Designing an antibody against a DUF982 protein

The starting design is an antibody Fv, a pair of heavy and light variable domains, modelled against a mostly helical face of a DUF982 domain-containing protein from Brucellaceae.

Target: MNSAGLLRLEDSSMAWGKPVDVQLYGTGKYLIVTTTERAAESLLYEWPENSRGQEYQGALQACLADLEGLPNTARSSFIKAAKASCLTIRKSLQ

Starting design: VH: QVQLVQSGAEVKKPGSSVKVSCKASGGTFSNKDIHWVRQAPGQGLEWMGIIIPVLDTTYYNQRFKGRVTITADESTSTAYMELSSLRSEDTAVYYCARPEYSFLSGEYKFVWGQGTLVTVSS VL: DIVMTQTPLSLSVTPGQPASISCRSSQSLLYIFSGFRLHWYLQKPGQSPQLLIYEASNRASGVPDRFSGSGSGTDFTLKISRVEAEDVGVYYCMQHSVISSTFGQGTKLEIK

Structure prediction before any mutation:
Amino acid sequence: MNSAGLLRLEDSSMAWGKPVDVQLYGTGKYLIVTTTERAAESLLYEWPENSRGQEYQGALQACLADLEGLPNTARSSFIKAAKASCLTIRKSLQ
Amino acid sequence: QVQLVQSGAEVKKPGSSVKVSCKASGGTFSNKDIHWVRQAPGQGLEWMGIIIPVLDTTYYNQRFKGRVTITADESTSTAYMELSSLRSEDTAVYYCARPEYSFLSGEYKFVWGQGTLVTVSS
Amino acid sequence: DIVMTQTPLSLSVTPGQPASISCRSSQSLLYIFSGFRLHWYLQKPGQSPQLLIYEASNRASGVPDRFSGSGSGTDFTLKISRVEAEDVGVYYCMQHSVISSTFGQGTKLEIK
């Protein structure tokens, strides 16, 4: 009956129970990351060029594994990459 | 400001293979994914695959599994798409494309190469 | 393996009339709290595709306000409030993901 609930359950393998709000921009704007897809997009397209070391590559690899349906640590690896890149993480407002 | 320049048109026989190149200029290559898309005459756009050069990782449209190989050479800022076991229905324009993100607007769009016509005929 | 289905596949419109194109995905495109992975492109004759609408409803830079996008989940719509001669071409919806992209079949718009 609840097809929206079924869709959210199917999406929840890539959906994060708690968002990660990360400041990628120097002007106080936060990217609200709620899914592995959005995390991977931020790593590929928005991540600071000078912060793409081991933790960055580990996070991208974990996100790709999650998108492939494999065991992974996508959310925690993303947080590690943000911290290693000296990016600010705040408590999500959503 | 990034431009993608592809190799020239090719005529191939059925059963052979083709390797199309895509050189990026005016920017760095190593931190950006490259997509390949084709369009047969009078047909729609068909996504073929992607390479993520920083991880040397590829993903393919399953319609092409086993026939397509996408590679990249960071030293020359060039991506390659090789399609093997060519058939007449593989006649198409082959495009490389790179996502571009506009920081100010948040807009996401592809920057497209000029396309490479591959004709497969006996 | 997301399938994108467009209707109609062909559209013939008198200039000044509205046009509406539907796109349906086989799976939900919803990003919880981050928008939709659905974009609209126009390919004019002899050109590479150009972005019209990103993330379901945002007009790309330089796109006239007669173009609008709407929808959510699996059902998306592109509307042209008044078709002009320059709008001729093939319209594609596209879902984008990091590991794949899928285009709809395209909708050819012609002037009647």

Numbering is sequential along each chain, and antibody residues are always marked heavy or light. Heavy D33, P99, Y101 and Y108 gather around target Y45. The second heavy loop lies along the helix running from target Q57 to E68, while light Y31, R37 and V98 meet the acidic patch at target E37 and E41.

Every structure and binding outcome here is computed, not measured.

1. Problem: Where does heavy Y101W stand against the starting design? Solution: About level in predicted binding. Tryptophan still rests against target Y45 and E46 but loses tyrosine's hydrogen bond to E46, suggesting that this bond is dispensable. The change is not kept.

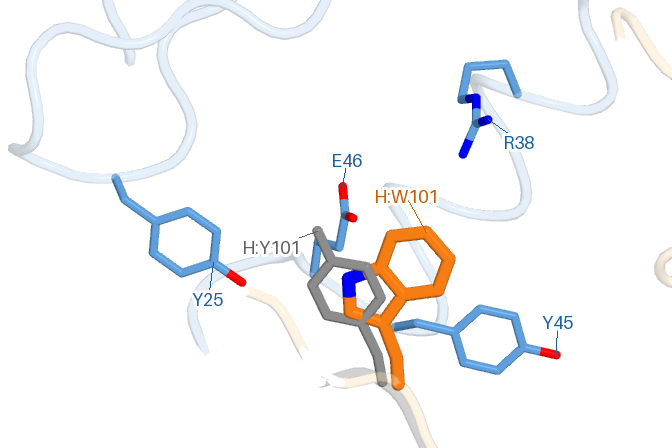
Heavy Y101W near target Y45 and E46, with the old side chain gray, the new one orange and target residues blue. These views use one predicted model apiece and draw its polar contacts as dashes; the text follows the consensus of the predictions, so the two can differ.

2. Problem: Which way, if any, do heavy Y101I, light S28L and light I99W move binding? Solution: Sharply downward, by prediction. The original residues touch target Y45 and E46, L7, and L67, respectively. The new design cannot be placed reliably, and no single change can be blamed.

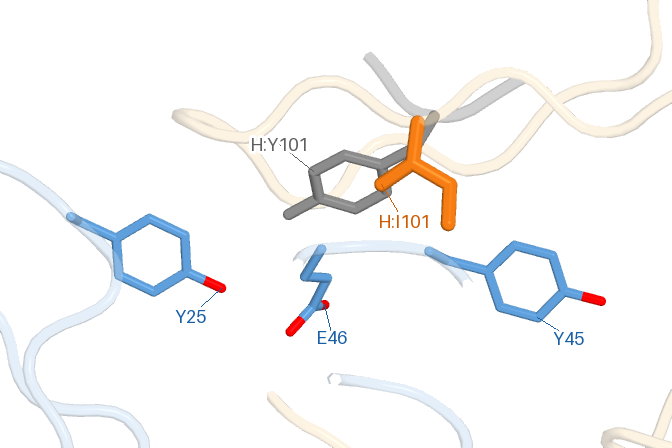
Heavy Y101I beside target Y25, Y45 and E46.

3. Problem: Would heavy N31R, K32L and L55Y help the antibody engage? Solution: No, they are predicted to hinder it badly. Heavy N31 and K32 only graze the target, whereas heavy L55 nestles against target Q57, L60 and Q61. That makes the leucine's replacement a suspect, though there is no dependable pose to inspect.

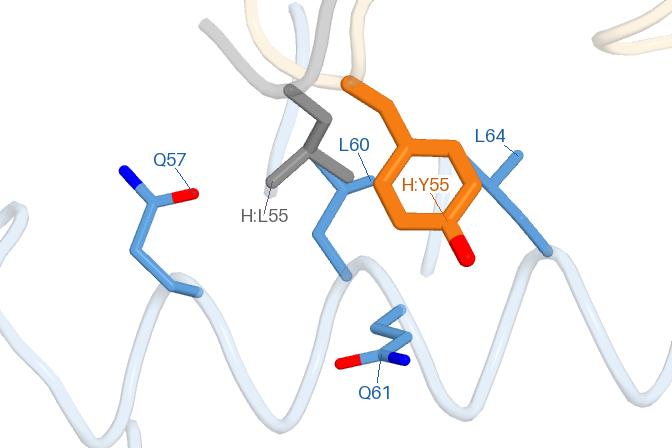
Heavy L55Y with target Q57, L60, Q61 and L64.

4. Problem: Should we expect light V98K to boost binding? Solution: No, expect a steep decline. The valine contacts target A40, E41, L44 and L67, and its backbone hydrogen-bonds to target E37. With lysine the pose becomes uncertain. Despite the nearby acids, this largely nonpolar spot probably resists a buried charge.

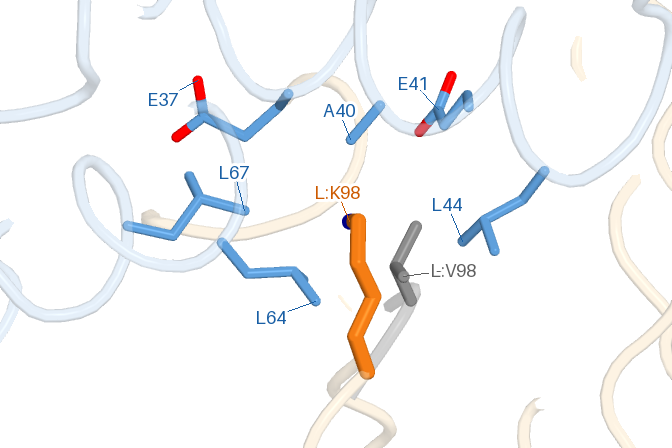
Light V98K among target E37, A40, E41, L44 and L67.

5. Problem: Does heavy V54N do anything to binding? Solution: Yes, it greatly weakens predicted binding. Valine lies against target Q57, and asparagine yields no trustworthy pose. An amide could in principle pair with glutamine, but nonpolar contact or the loop's shape may matter more here.

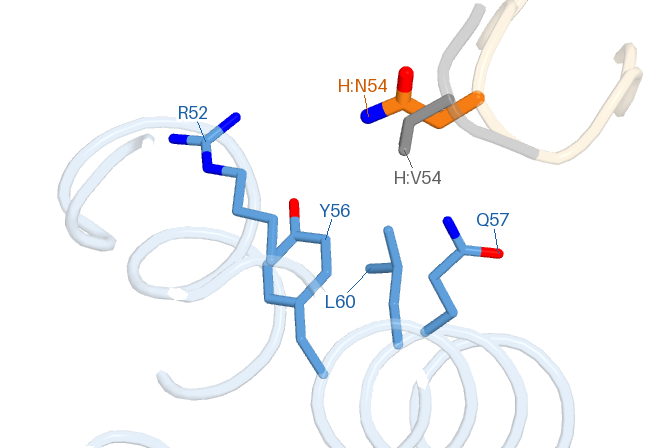
Heavy V54N near target R52, Y56, Q57 and L60.

6. Problem: How does heavy I52E compare with the best design so far, still the original? Solution: Far behind in predicted binding. Isoleucine makes a hydrophobic contact with target L64, while the glutamate design finds no convincing placement. Stripping water from a carboxylate beside a leucine is probably too costly.

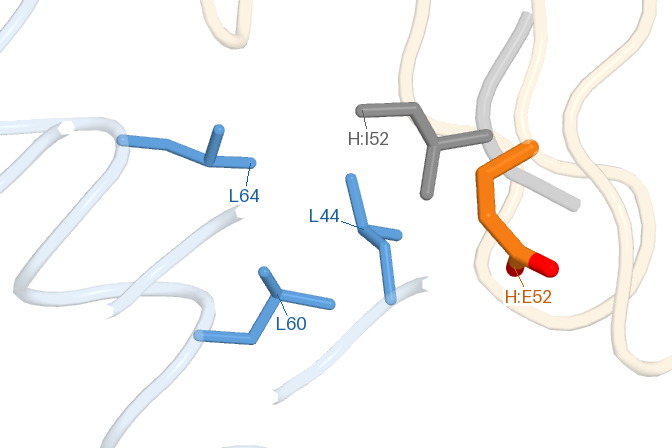
Heavy I52E laid onto the earlier pose, beside target L44, L60 and L64.

7. Problem: In what direction, if any, does heavy D33V move binding? Solution: Upward, in the prediction. Valine gives up aspartate's hydrogen bond to target Y45 but touches both L44 and Y45, so a small hydrophobic group seems to suit this patch. The gain comes despite several lost light-chain contacts and heavy K32 now sitting near the similarly charged target R52. This becomes the best design so far, and heavy V33 carries forward.

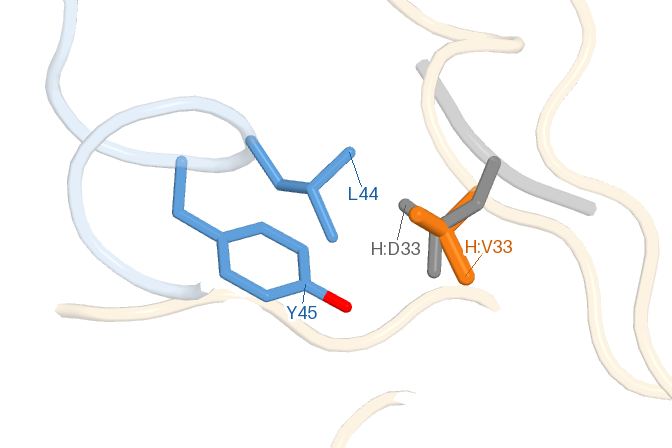
Heavy D33V with target L44 and Y45.

8. Problem: Would you expect light S28R, Y31F and S97Y to help? Solution: No, modelled binding is about the same. The first two positions make little contact before or after. Light Y97 reaches target R8, L9 and E37 and adds hydrogen bonds where serine only brushed E37. But the antibody shifts, separating heavy V33 from target L44 and breaking light V98's backbone bond to target E37. Gains and losses may cancel, and the changes are dropped.

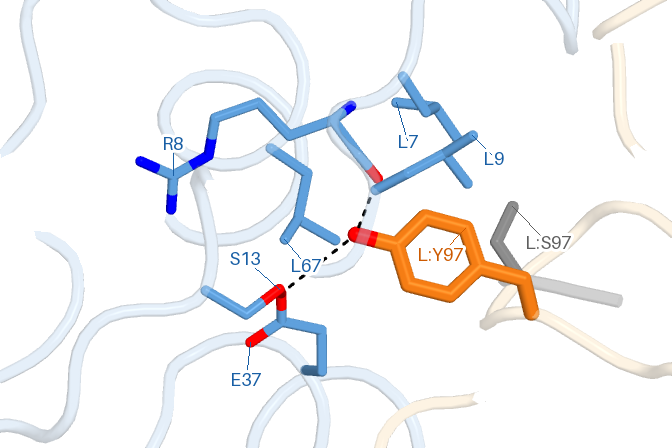
Light S97Y near target R8, L9 and E37.

9. Problem: Is light R37N likely to boost binding? Solution: No, a large decline is predicted. In the best design so far, this arginine forms salt bridges with target E37 and E41. Shorter, neutral asparagine holds no steady contact, the pose moves, and light V98 loses its backbone bond. The charge pairing appears to anchor the light chain.

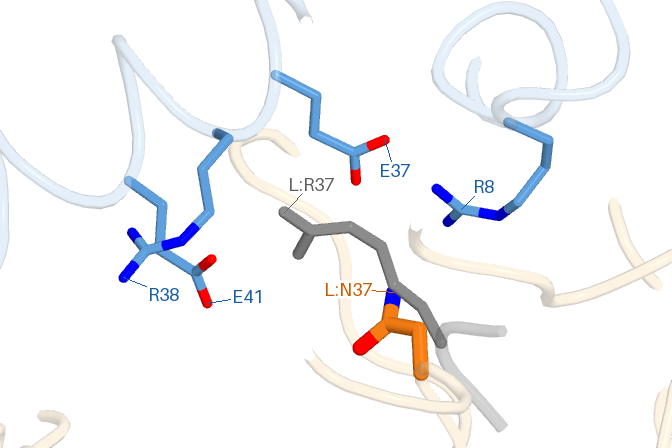
Light R37N with target E37, R38 and E41.

10. Problem: Do heavy L55M, heavy Y101N and light V98W affect binding at all? Solution: Yes, they severely weaken it in the prediction. In a shifted pose, methionine trades target Q57 for L64, and asparagine leaves target Y45 to hydrogen-bond with Y25 and the E46 backbone. Tryptophan spreads beyond valine's footprint onto several target leucines. Meanwhile light R37 loses its salt bridge to target E41, which may outweigh the added contacts.

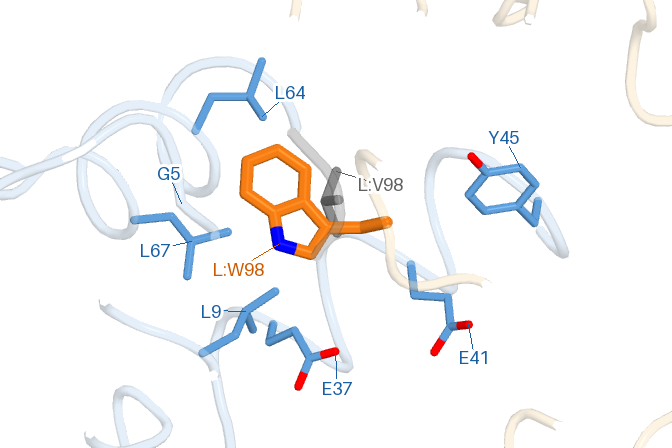
Light V98W among target L9, E37, E41, Y45, L64 and L67.

11. Problem: Where do heavy V33T, light F33G and light R37G leave the design? Solution: Far behind the best design so far in computed binding, with no reliable pose. Light F33 has no steady contact to lose, but threonine adds polarity beside target L44 and Y45, and light R37G removes the salt bridges. Design 9 suggests that losing the arginine could be enough.

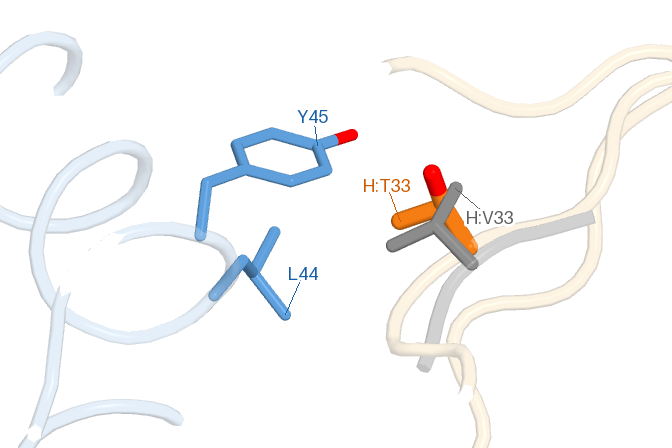
Heavy V33T laid onto the earlier pose, beside target L44 and Y45.

12. Problem: Which way, if any, does heavy L55Y alone move binding? Solution: Steeply downward, by prediction. Leucine's fit against target Q57, L60 and Q61 gives way to an uncertain pose. The larger, rigid ring may not suit this helix surface, which could also account for design 3.

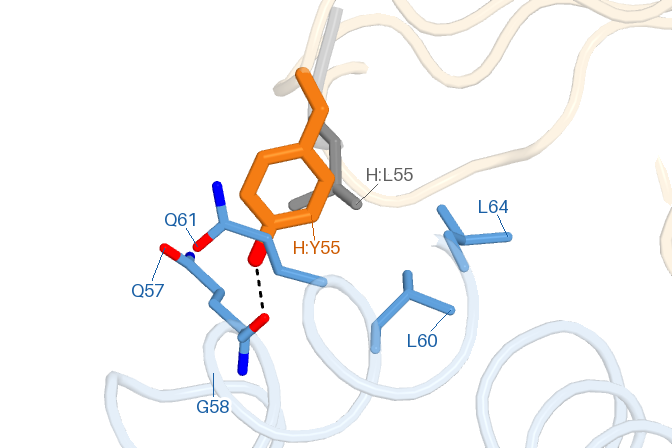
Heavy L55Y near target Q57, G58, L60 and Q61.

13. Problem: Would heavy F103Y help the antibody engage? Solution: No, it is expected to hinder binding. Either ring lies against target Y25, although the pose shifts with the added hydroxyl. The contacts do not explain the decline.

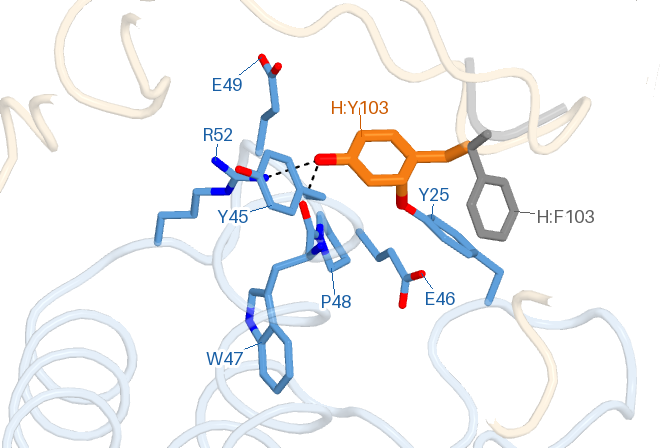
Heavy F103Y near target Y25, Y45 and E46, with the old binder laid onto the new pose.

14. Problem: Should we expect a boost from light L29I? Solution: No, expect a decline. Neither side chain has a steady hold on the target, so the contacts offer no explanation. Branching closer to the backbone might alter the loop.

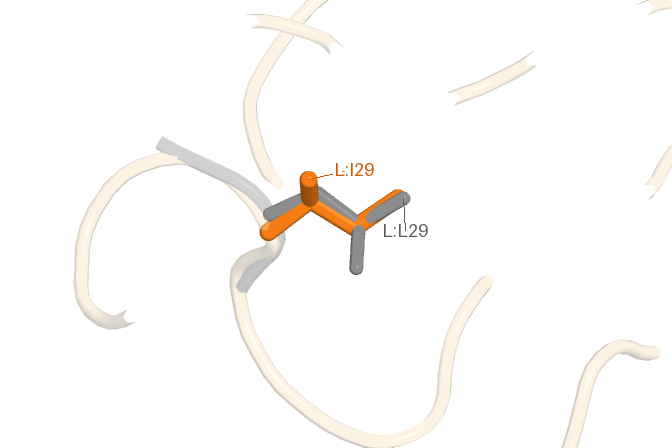
Light L29I, with the old binder laid onto the new pose and no target residue close enough to draw.

15. Problem: Do heavy F29Y, V33L and Y101L make any difference? Solution: Yes, they weaken predicted binding. Heavy position 29 stays out of contact, heavy L33 still meets target L44 and Y45, and heavy L101 keeps target Y45 while adding E41. Light V98's backbone bond to target E37 disappears, perhaps reflecting a poorer fit, but the changes cannot be judged separately.

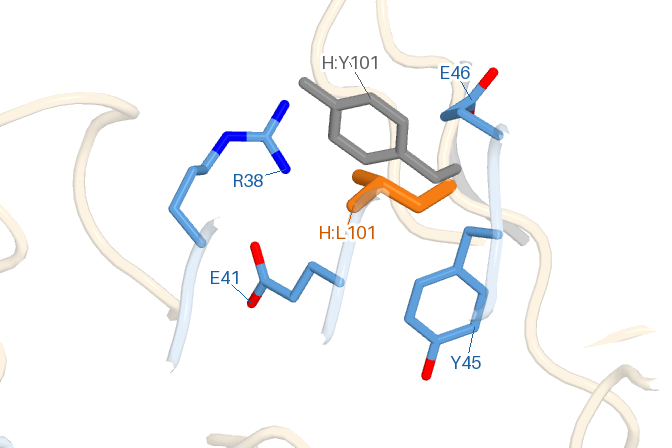
Heavy Y101L with target R38, E41, Y45 and E46.

16. Problem: How does a design with heavy L55Y, heavy Y59N and light S97H compare with the best so far? Solution: It falls far behind in predicted binding and has no credible pose. Heavy Y59 had offered a hydrogen bond to target E68, while light S97 hardly reached target E37. Heavy L55Y is damaging alone, so we learn little about its companions.

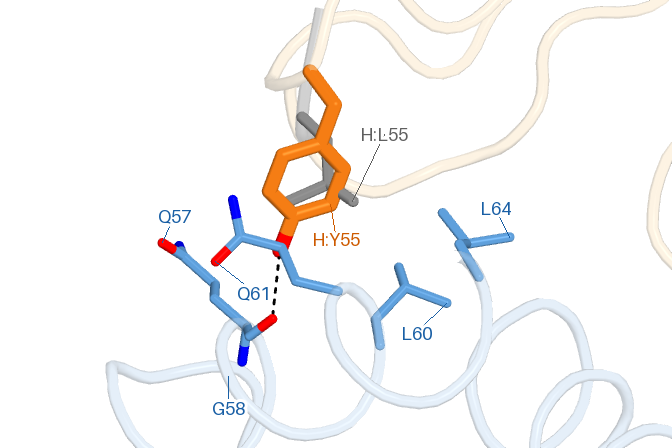
Heavy L55Y beside target Q57, L60, Q61 and L64.

17. Problem: In what direction, if any, do heavy K32Y, light S97R and light V98P move binding? Solution: Upward, in the prediction. Tyrosine makes no steady contact but removes a positive charge near target R52. Arginine turns serine's glancing touch into a salt bridge with target E37 and adds a hydrogen bond to target S12. Proline sits against target E37, A40 and E41, with the backbone bond switching from E37 to Y45. As the pose shifts, heavy H35 also bonds to target Y45. Any of these could contribute, and all three changes are kept.

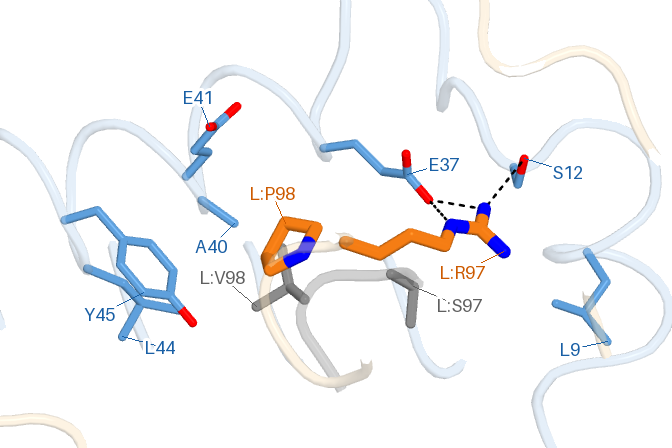
Light V98P and S97R with target S12, E37, A40, E41 and Y45.

The best design overall is design 17, combining heavy K32Y and D33V with light S97R and V98P. Its predicted binding is far better than the starting design's, and its interface is modelled with confidence.

Final design: VH: QVQLVQSGAEVKKPGSSVKVSCKASGGTFSNYVIHWVRQAPGQGLEWMGIIIPVLDTTYYNQRFKGRVTITADESTSTAYMELSSLRSEDTAVYYCARPEYSFLSGEYKFVWGQGTLVTVSS VL: DIVMTQTPLSLSVTPGQPASISCRSSQSLLYIFSGFRLHWYLQKPGQSPQLLIYEASNRASGVPDRFSGSGSGTDFTLKISRVEAEDVGVYYCMQHRPISSTFGQGTKLEIK

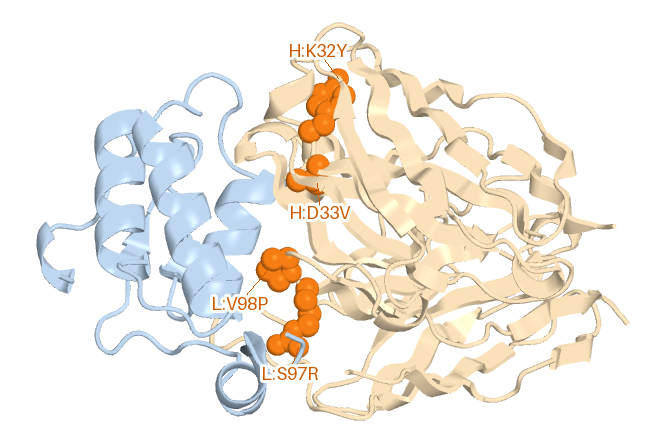
The final complex, with the target pale blue, the binder pale orange and side chains that differ from the start as orange spheres.

What does this target want from a binder? Around target L44 and Y45, the predictions favor a mostly hydrophobic cradle: a compact valine at heavy 33, joined by heavy I52, P99, Y108 and F110, with a hydrogen bond from heavy H35. Nearby, the rings of heavy Y101 and F103 cover target Y25. Along the helix from target Q57 to E68, they favor aliphatic side chains at heavy 54 and 55, with heavy Y59 reaching the far end.

At the acidic patch, the predictions favor long, positive side chains. Light R37 pairs with target E41 and light R97 with target E37, beside a compact, nonpolar light P98. The support for light R97 and P98, and for an uncharged heavy 32 near target R52, comes only as a set.

The predictions argue against losing light R37, or placing glutamate at heavy 52, asparagine at heavy 54, tyrosine at heavy 55 or lysine at light 98. Even the conservative heavy F103Y and light L29I cost predicted binding, and extra contacts seem to be worth little when they displace the existing anchors.